# Designing a minibinder for a YlbF family regulator

The target is a YlbF family regulator from Bacillota.

Target sequence: MLEIQKELDQFILTIKNTQVYKEYQLQKSKVKENPDLKRQLDQFRMRNYELQTKHCPDNLYDEMDCFQREYEQFREIPLVHDFLAAELALCRLVQEVSDGVMRAVAEDFE

Starting binder: MSPRERLLALAEADRDPEAARRSDLPSTQSAPGRLIFHNFLQKLLQDPELSPEERRLARRALEVPLDDMFGFSRAVRELFRAVRARQ

Backbone model:
């Protein structure tokens, strides 16, 4: 147990009371109610990974350009757009918190 | 399992599309998955068995912007190649 565990738990509750966190939870629940959209998002993520792993055929068919256009259209669906924006916003908040802690103590390690 | 041992396992899974599908690698194609992988990379930098080249490549992956999934995938694959080359 950390010496500051109580303070950490309280800080985590503060994060969970932010509008960024609440918006993500709302949008996540909306996507869960639309399993077809969830499935399509997972398929786009899998296809993106697979295109990145293809050993170099020069990809004469512009598969990445085609994928990007399809994904841009998919992202324009309001539920998808709102979910991805909320997801990224929460990830950025978490990243800023982590970076802030590191910056605060990094000077003391010098 | 050390962070470097886990990295090697991921690098080996990345060579086989079927194994990669079952691993945590596809999740790195989302912002939350990338963020979780960032935490793993930070632990990896503390592993004393990491070579200078592997350390440099892990730092490059950490510098890729959070929403740049293509850039992140490329940087991680360079790291995978380096860790496999030492085996």
């Amino acid at each position: 147990m950390l010496e500051i565990q109580k303070e950490l738990d309280q800080f985590i509750l503060t994060i969970k009371n932010t509008q960024v966190y609440k918006e993500y939870q709302l949008q996540k629940s909306k996507v869960k109610e639309n399993p077809d959209l969830k499935r399509q998002l997972d398929q786009f993520r899998m296809r993106n990974y697979e295109l990145q792993t293809k050993h170099c055929p020069d990809n004469l068919y512009d598969e990445m350009d085609c994928f990007q256009r399809e994904y841009e259209q998919f992202r324009e669906i309001p539920l998808v757009h709102d979910f991805l924006a909320a997801e990224l916003a929460l990830c950025r908040l978490v990243q800023e918190v982590s970076d802030g802690v590191m910056r605060a103590v990094a000077e003391d390690f010098e | 399992m050390s962070p470097r041992e886990r990295l090697l396992a991921l690098a080996e899974a990345d060579r086989d599309p079927e194994a990669a599908r079952r691993s945590d690698l596809p999740s790195t194609q989302s912002a939350p998955g990338r963020l979780i992988f960032h935490n793993f990379l930070q632990k990896l930098l503390q592993d004393p068995e990491l070579s200078p080249e592997e350390r440099r490549l892990a730092r490059r992956a950490l510098e890729v912007p959070l929403d740049d999934m293509f850039g992140f995938s490329r940087a991680v694959r360079e790291l995978f190649r380096a860790v496999r080359a030492r085996q």

All structures and outcomes here come from computational prediction, and none from an assay.

## Helix 3 and the binder's loops

Problem: What does the mutation Pro32→Ile do in the binder's helix 3?

Solution: It is expected to reduce affinity. Pro32 rests against target Glu87 and Cys91, whereas this candidate has no reliable predicted placement. Proline's compact, rigid ring may suit this spot better than a branched chain.

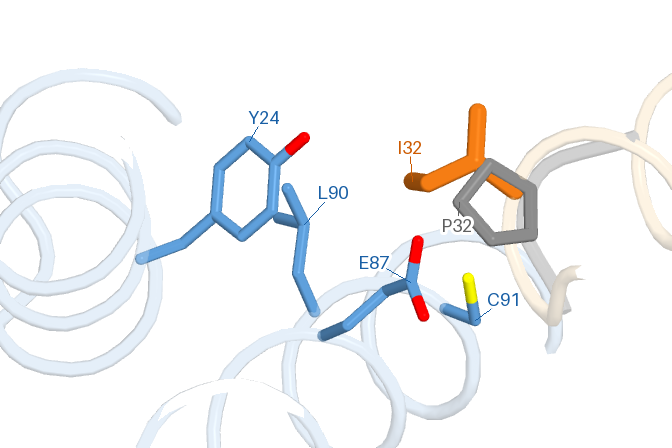
Pro32→Ile near target Glu87 and Cys91, with the old side chain gray, the new one orange and target residues blue. Throughout, dashed lines are the polar contacts of just the one model drawn; only those that persist from model to model count as bonds in the text.

Problem: How does Ser30→Asp/Phe70→Trp fare?

Solution: Predicted affinity falls. Loop residue Ser30 originally touches target Arg45, and Phe70 in helix 5 meets target Asn48, Gln52 and Gln68. The candidate's docking is uncertain; the larger ring may crowd the site, but either mutation could be responsible.

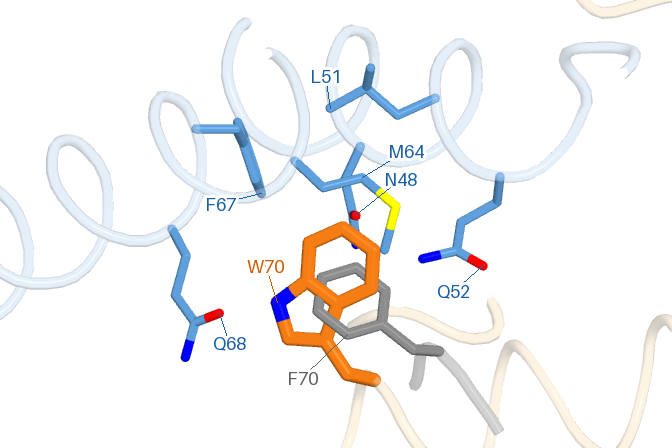
Phe70→Trp near target Asn48, Gln52 and Gln68.

Problem: What follows from Asp14→Glu/Ala31→Leu/Arg77→Tyr, in helices 1, 3 and 5?

Solution: The trio is expected to reduce affinity. Beforehand, Asp14 hydrogen-bonds to target Tyr49, Ala31 touches target Cys91, and Arg77 bonds to target Gln52's backbone. No dependable arrangement emerges afterward, leaving the cause open.

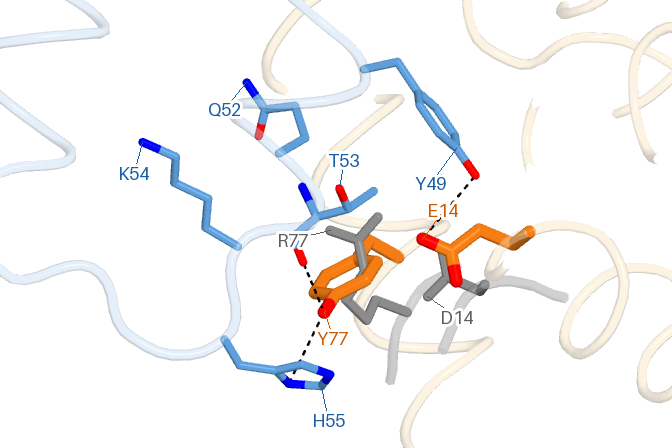
Arg77→Tyr and Asp14→Glu near target Tyr49, Gln52 and Thr53.

Problem: What happens with Gln29→Gly/Ala31→Gly?

Solution: Weaker binding is predicted, and the complex becomes uncertain. Glycine removes Gln29's side chain, which lies against target Arg45 and Tyr49 in a loop that bonds to target Asn48, and Ala31's methyl beside target Cys91. Added flexibility may also hurt.

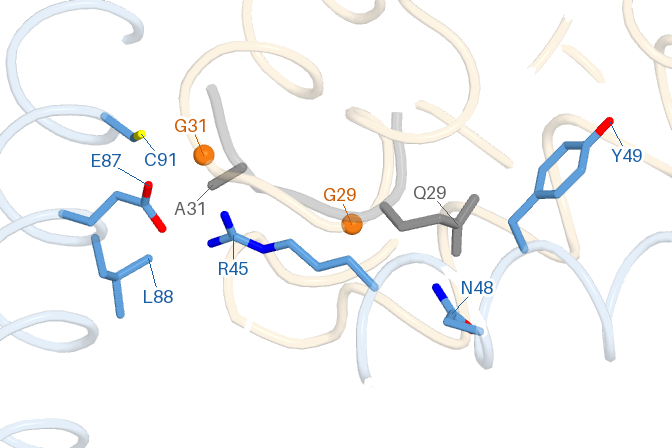
Gln29→Gly/Ala31→Gly near target Arg45, Asn48, Tyr49 and Cys91.

Problem: How does Leu66→Tyr/Asp67→Gly affect the loop before helix 5?

Solution: The pair is expected to reduce affinity. Leu66 nestles against target Leu88, Cys91 and Arg92, while Asp67 forms a salt bridge to that arginine. With the leucine and the charge both gone, the binder cannot be placed confidently.

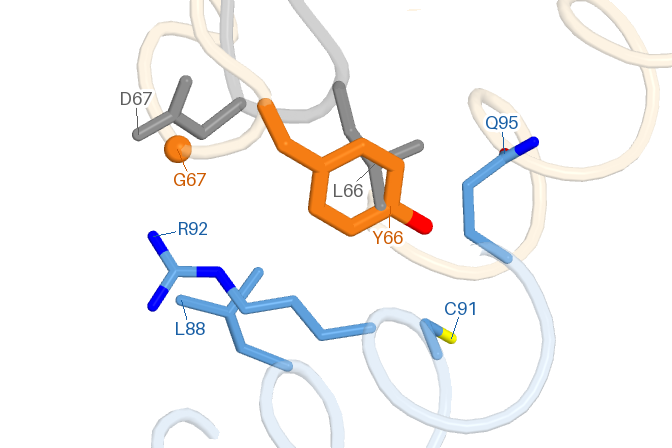
Leu66→Tyr/Asp67→Gly near target Leu88, Cys91 and Arg92.

Problem: What about Leu66→Ala alone?

Solution: Expected affinity drops, again without a trustworthy placement. Alanine is probably too short to cover target Leu88 and Cys91, suggesting that leucine's nonpolar bulk matters.

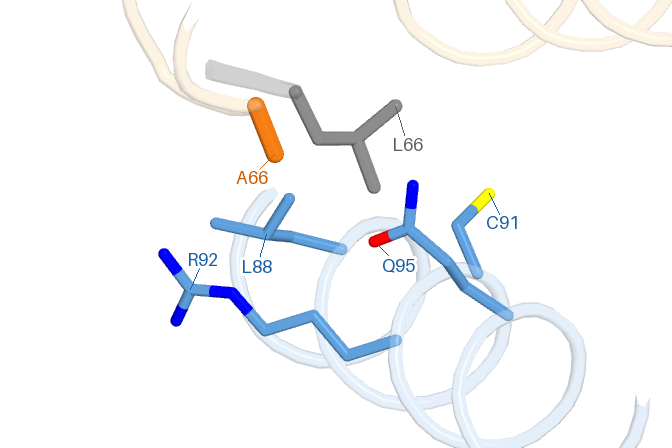
Leu66→Ala, laid onto the earlier design's pose, near target Leu88 and Cys91.

## Helix 5 and the loop before helix 3

Problem: What does Arg74→Tyr do in helix 5?

Solution: Predicted affinity is essentially unchanged. Arg74 only grazes target Gln52 and tyrosine finds no lasting partner, so little seems at stake. The starting binder remains the best design so far.

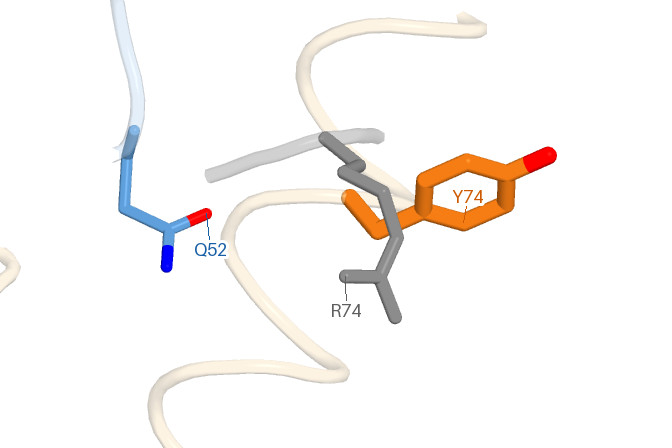
Arg74→Tyr near target Gln52.

Problem: How does the loop mutation Gln29→Glu fare?

Solution: It is expected to enhance affinity greatly, and is carried forward. Glutamate keeps glutamine's contacts with target Arg45, Asn48 and Tyr49, and adds a backbone hydrogen bond with Arg45. A negative charge plausibly suits this positive neighbor. Binder Met69 also reaches that arginine, although binder Asp14 and Ala20 let go of target Tyr49.

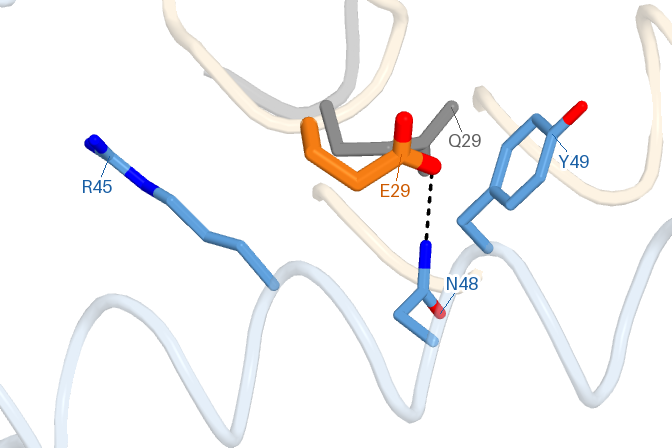
Gln29→Glu near target Arg45, Asn48 and Tyr49.

Problem: What follows from His38→Arg/Met69→Val/Arg74→Lys?

Solution: This candidate is expected to reduce affinity. Met69 in helix 5 lies against target Arg45, Asn48, Phe67 and Tyr71, while the shorter valine merely brushes Asn48 and Tyr71. That loss may outweigh Lys74's backbone bond with target Gln52 and Arg38's faint contact with target Gln95, though no mutation is isolated.

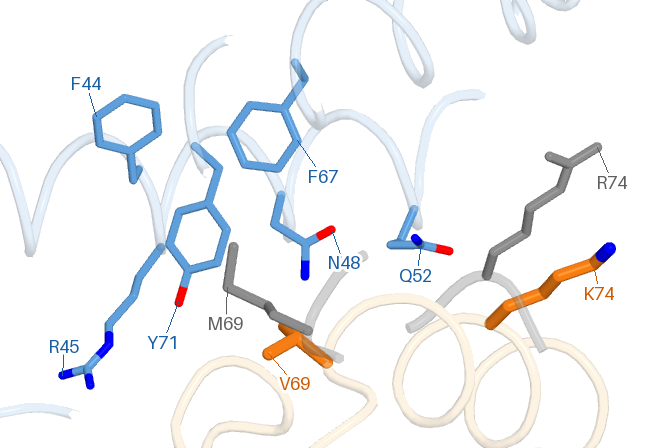
Met69→Val and Arg74→Lys near target Asn48, Gln52, Phe67 and Tyr71.

Problem: And His38→Arg/Asp67→Glu/Arg77→Leu?

Solution: Predicted affinity rises, making this the best design so far. The binder shifts: where Arg77 met target Tyr49, Gln52 and Thr53, leucine meets Gln52 and the largely nonpolar Leu60, Tyr61 and Met64. Glu67 forms a salt bridge to target Arg92, and Arg38 skims target Gln95. Nonpolar burial and charge pairing may both help, but their shares are unknown.

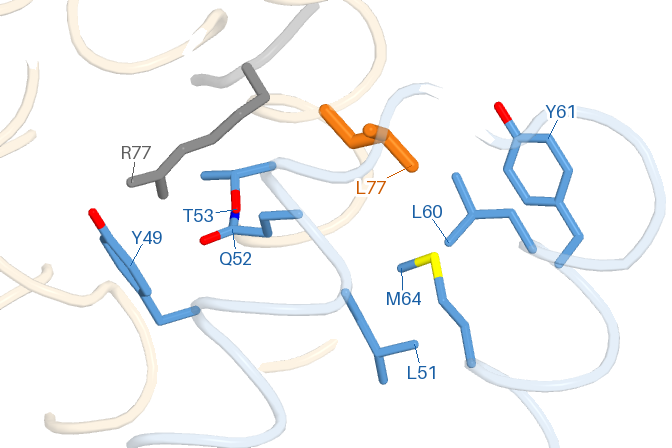
Arg77→Leu near target Gln52, Leu60, Tyr61 and Met64.

Problem: What is the effect of Thr28→Ile/Glu29→Gly/Ser73→Ala?

Solution: These mutations are expected to reduce affinity. Thr28 and Ser73 each hydrogen-bond with target Asn48 and Gln52, and Glu29 with target Tyr71. Among the replacements, only Gly29 makes a hydrogen bond, a backbone one with Asn48. Stripping polar groups from this polar surface is a likely cost.

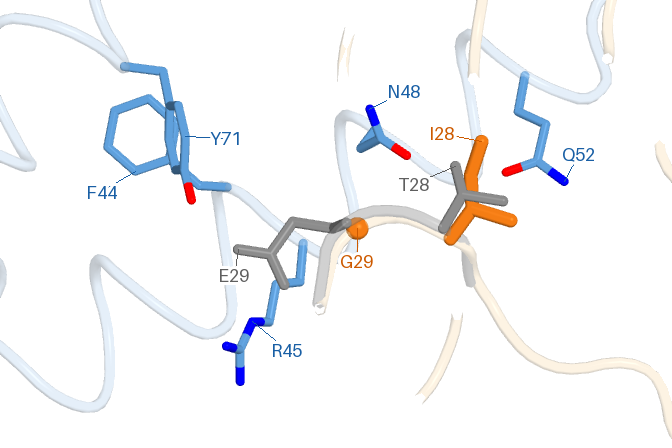
Glu29→Gly and Thr28→Ile near target Asn48, Gln52 and Tyr71.

Problem: How does Glu67→Gln/Ser73→Glu compare?

Solution: Binding is predicted to weaken. Neutral Gln67 trades the salt bridge to target Arg92 for a hydrogen bond. Glu73 preserves serine's bonds, but binder Thr28 loses its bond to target Asn48. Either mutation could contribute.

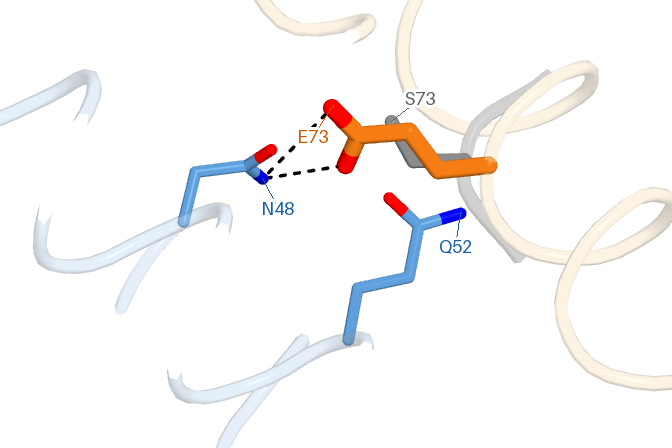
Ser73→Glu near target Asn48 and Gln52.

## Helices 1 and 5 and the loop before helix 3

Problem: What does Glu12→Met/Phe80→Leu do, in helices 1 and 5?

Solution: The pair is expected to enhance affinity, and both mutations are kept. Met12 gives up glutamate's contact with target His55, while Leu80 touches target Gln52 as phenylalanine did. The benefit may be indirect, since binder Pro26 and Ser27 gain hydrogen bonds with target Gln52 and Asn48, respectively.

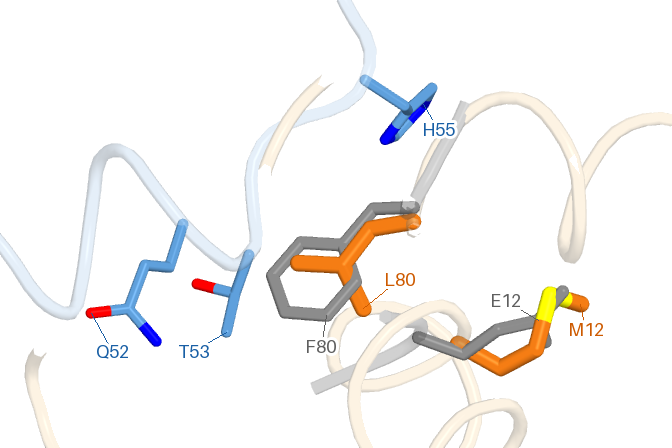
Phe80→Leu and Glu12→Met near target Gln52 and His55.

Problem: What happens with Ser73→Gly?

Solution: Expected affinity holds about level, and the mutation is not adopted. Ser73 now scarcely reaches target Asn48, so glycine, which makes no stable contact, probably sacrifices little.

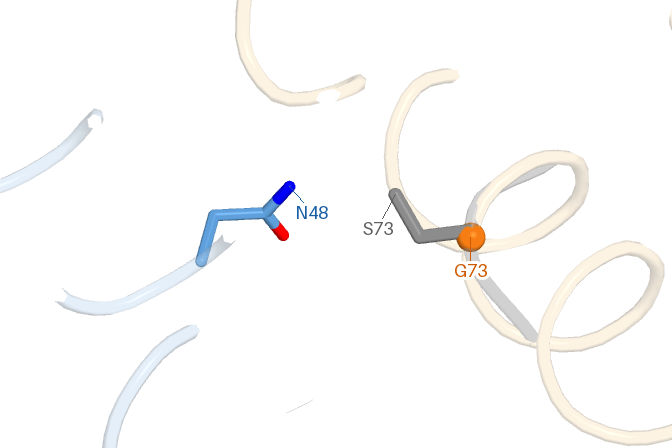
Ser73→Gly near target Asn48.

Problem: How does Ser27→His/Glu29→Gln/Leu77→Arg fare?

Solution: It is expected to reduce affinity sharply. His27 lacks serine's hydrogen bonds to target Asn48 and the Arg45 backbone. Gln29 keeps its neighbors but removes the charge near target Arg45. Arg77 loses leucine's contact with target Met64 and puts a charge beside target Leu60. All three may add to the cost.

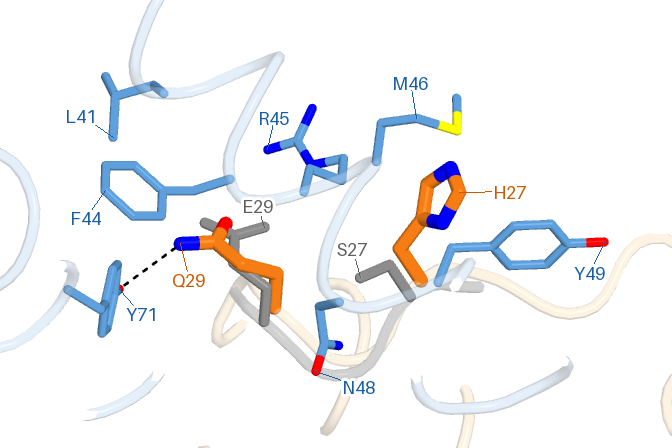
Glu29→Gln and Ser27→His near target Arg45, Asn48 and Tyr49.

Problem: What does Met69→Val do by itself?

Solution: Little change in affinity is predicted, so methionine stays. Its packing against target Phe67 and Tyr71 gives way to glancing contacts with target Tyr71 and Arg75, suggesting it is dispensable in this arrangement.

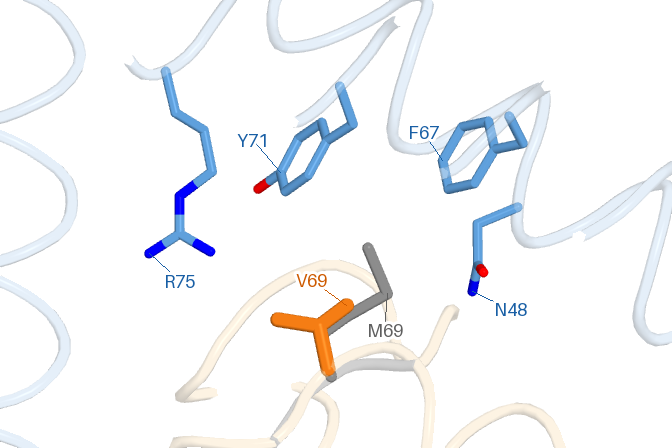
Met69→Val near target Phe67, Tyr71 and Arg75.

Problem: What follows from Glu29→Met/Arg84→Met?

Solution: Predicted affinity declines. Met29 retains contacts with target Phe44, Arg45, Asn48 and Tyr71, and Met84 in helix 5 still touches target His55. The contacts do not explain the decline, though losing the acid near target Arg45 may matter.

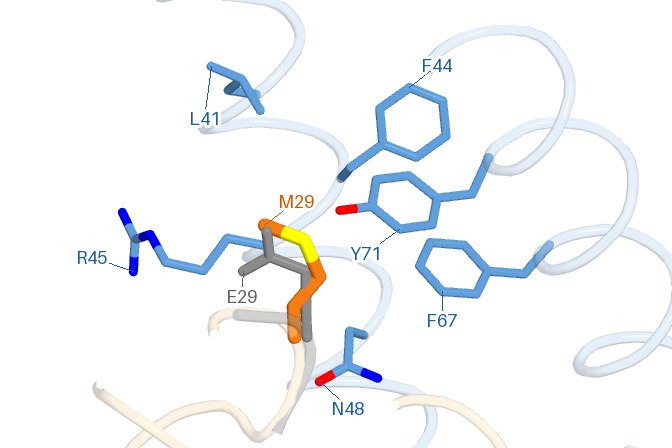
Glu29→Met near target Phe44, Arg45, Asn48 and Tyr71.

Problem: What do Met69→Val/Ser73→Gly do together?

Solution: They are expected to enhance affinity, although neither does so alone, and become part of the best design so far. Val69 only brushes target Tyr71 and Arg75, and Gly73 loses serine's faint contact with target Asn48. Smaller side chains may let the neighboring loop settle: binder Ser27 and Glu29 gain backbone hydrogen bonds with target Tyr49 and Tyr71, respectively.

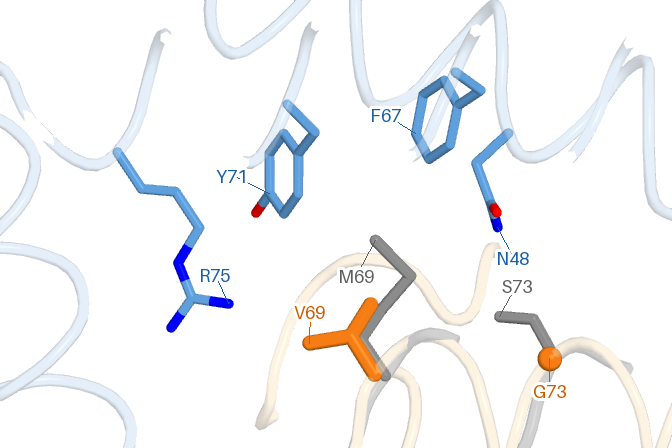
Met69→Val/Ser73→Gly near target Asn48, Tyr71 and Arg75.

Problem: How does Glu29→Gly fare alone?

Solution: The mutation is expected to reduce affinity. Glu29 now forms a salt bridge to target Arg45 and packs against it and Asn48; glycine offers only a backbone bond with Asn48. Binder Ser27 also loses its bond to target Tyr49's backbone. Glutamate thus seems to supply both charge and support for the loop.

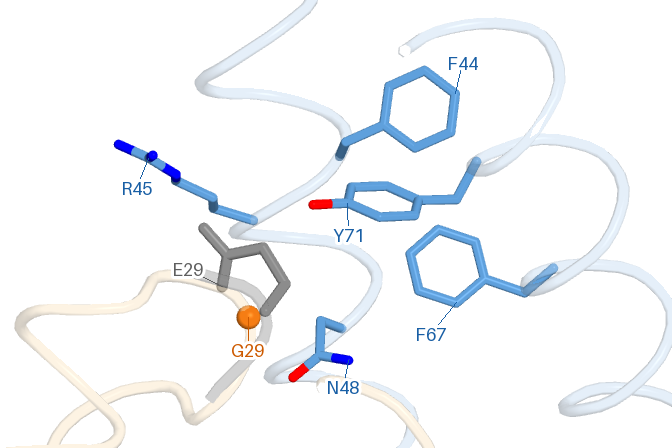
Glu29→Gly near target Arg45, Asn48 and Tyr71.

## The whole interface

The best design overall carries Glu12→Met/Gln29→Glu/His38→Arg/Asp67→Glu/Met69→Val/Ser73→Gly/Arg77→Leu/Phe80→Leu. Its interface is confidently modelled, and its predicted affinity is far above the starting binder's.

Final binder: MSPRERLLALAMADRDPEAARRSDLPSTESAPGRLIFRNFLQKLLQDPELSPEERRLARRALEVPLEDVFGFGRAVLELLRAVRARQ

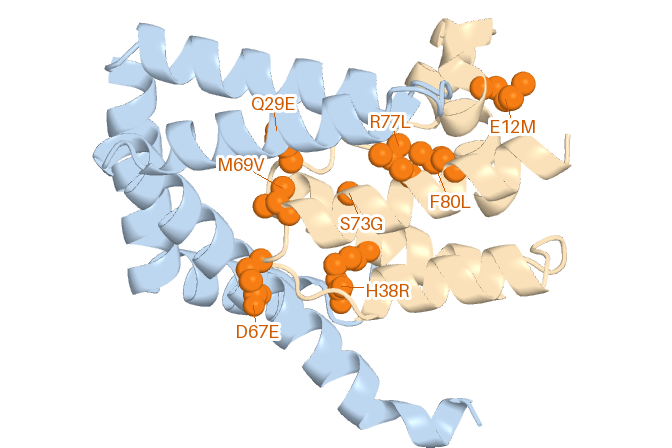
The final complex, with the target pale blue, the binder pale orange and side chains that differ from the start as orange spheres.

The predictions favor a polar binder loop against target Arg45, Asn48, Tyr49 and Gln52. Glutamate at binder position 29 has the clearest support, with Ser27 and Thr28 providing hydrogen bonds alongside it.

Around target Cys91, they favor keeping binder Pro32 and the nonpolar Leu66, with an acid at position 67 facing target Arg92. Binder Leu77 suits target Leu60 and Met64, while Phe70 lies against target Phe67 and Tyr71. Evidence for positions 27, 28, 67, 70 and 77 comes only from combined mutations. Small residues at binder positions 69 and 73 help as a pair.

The predictions disfavor removing the acid at binder position 29, shrinking Leu66 or replacing Pro32 with isoleucine. Less certainly, they warn against bulky residues at 27 and 28, a neutral residue at 67, or arginine at 77.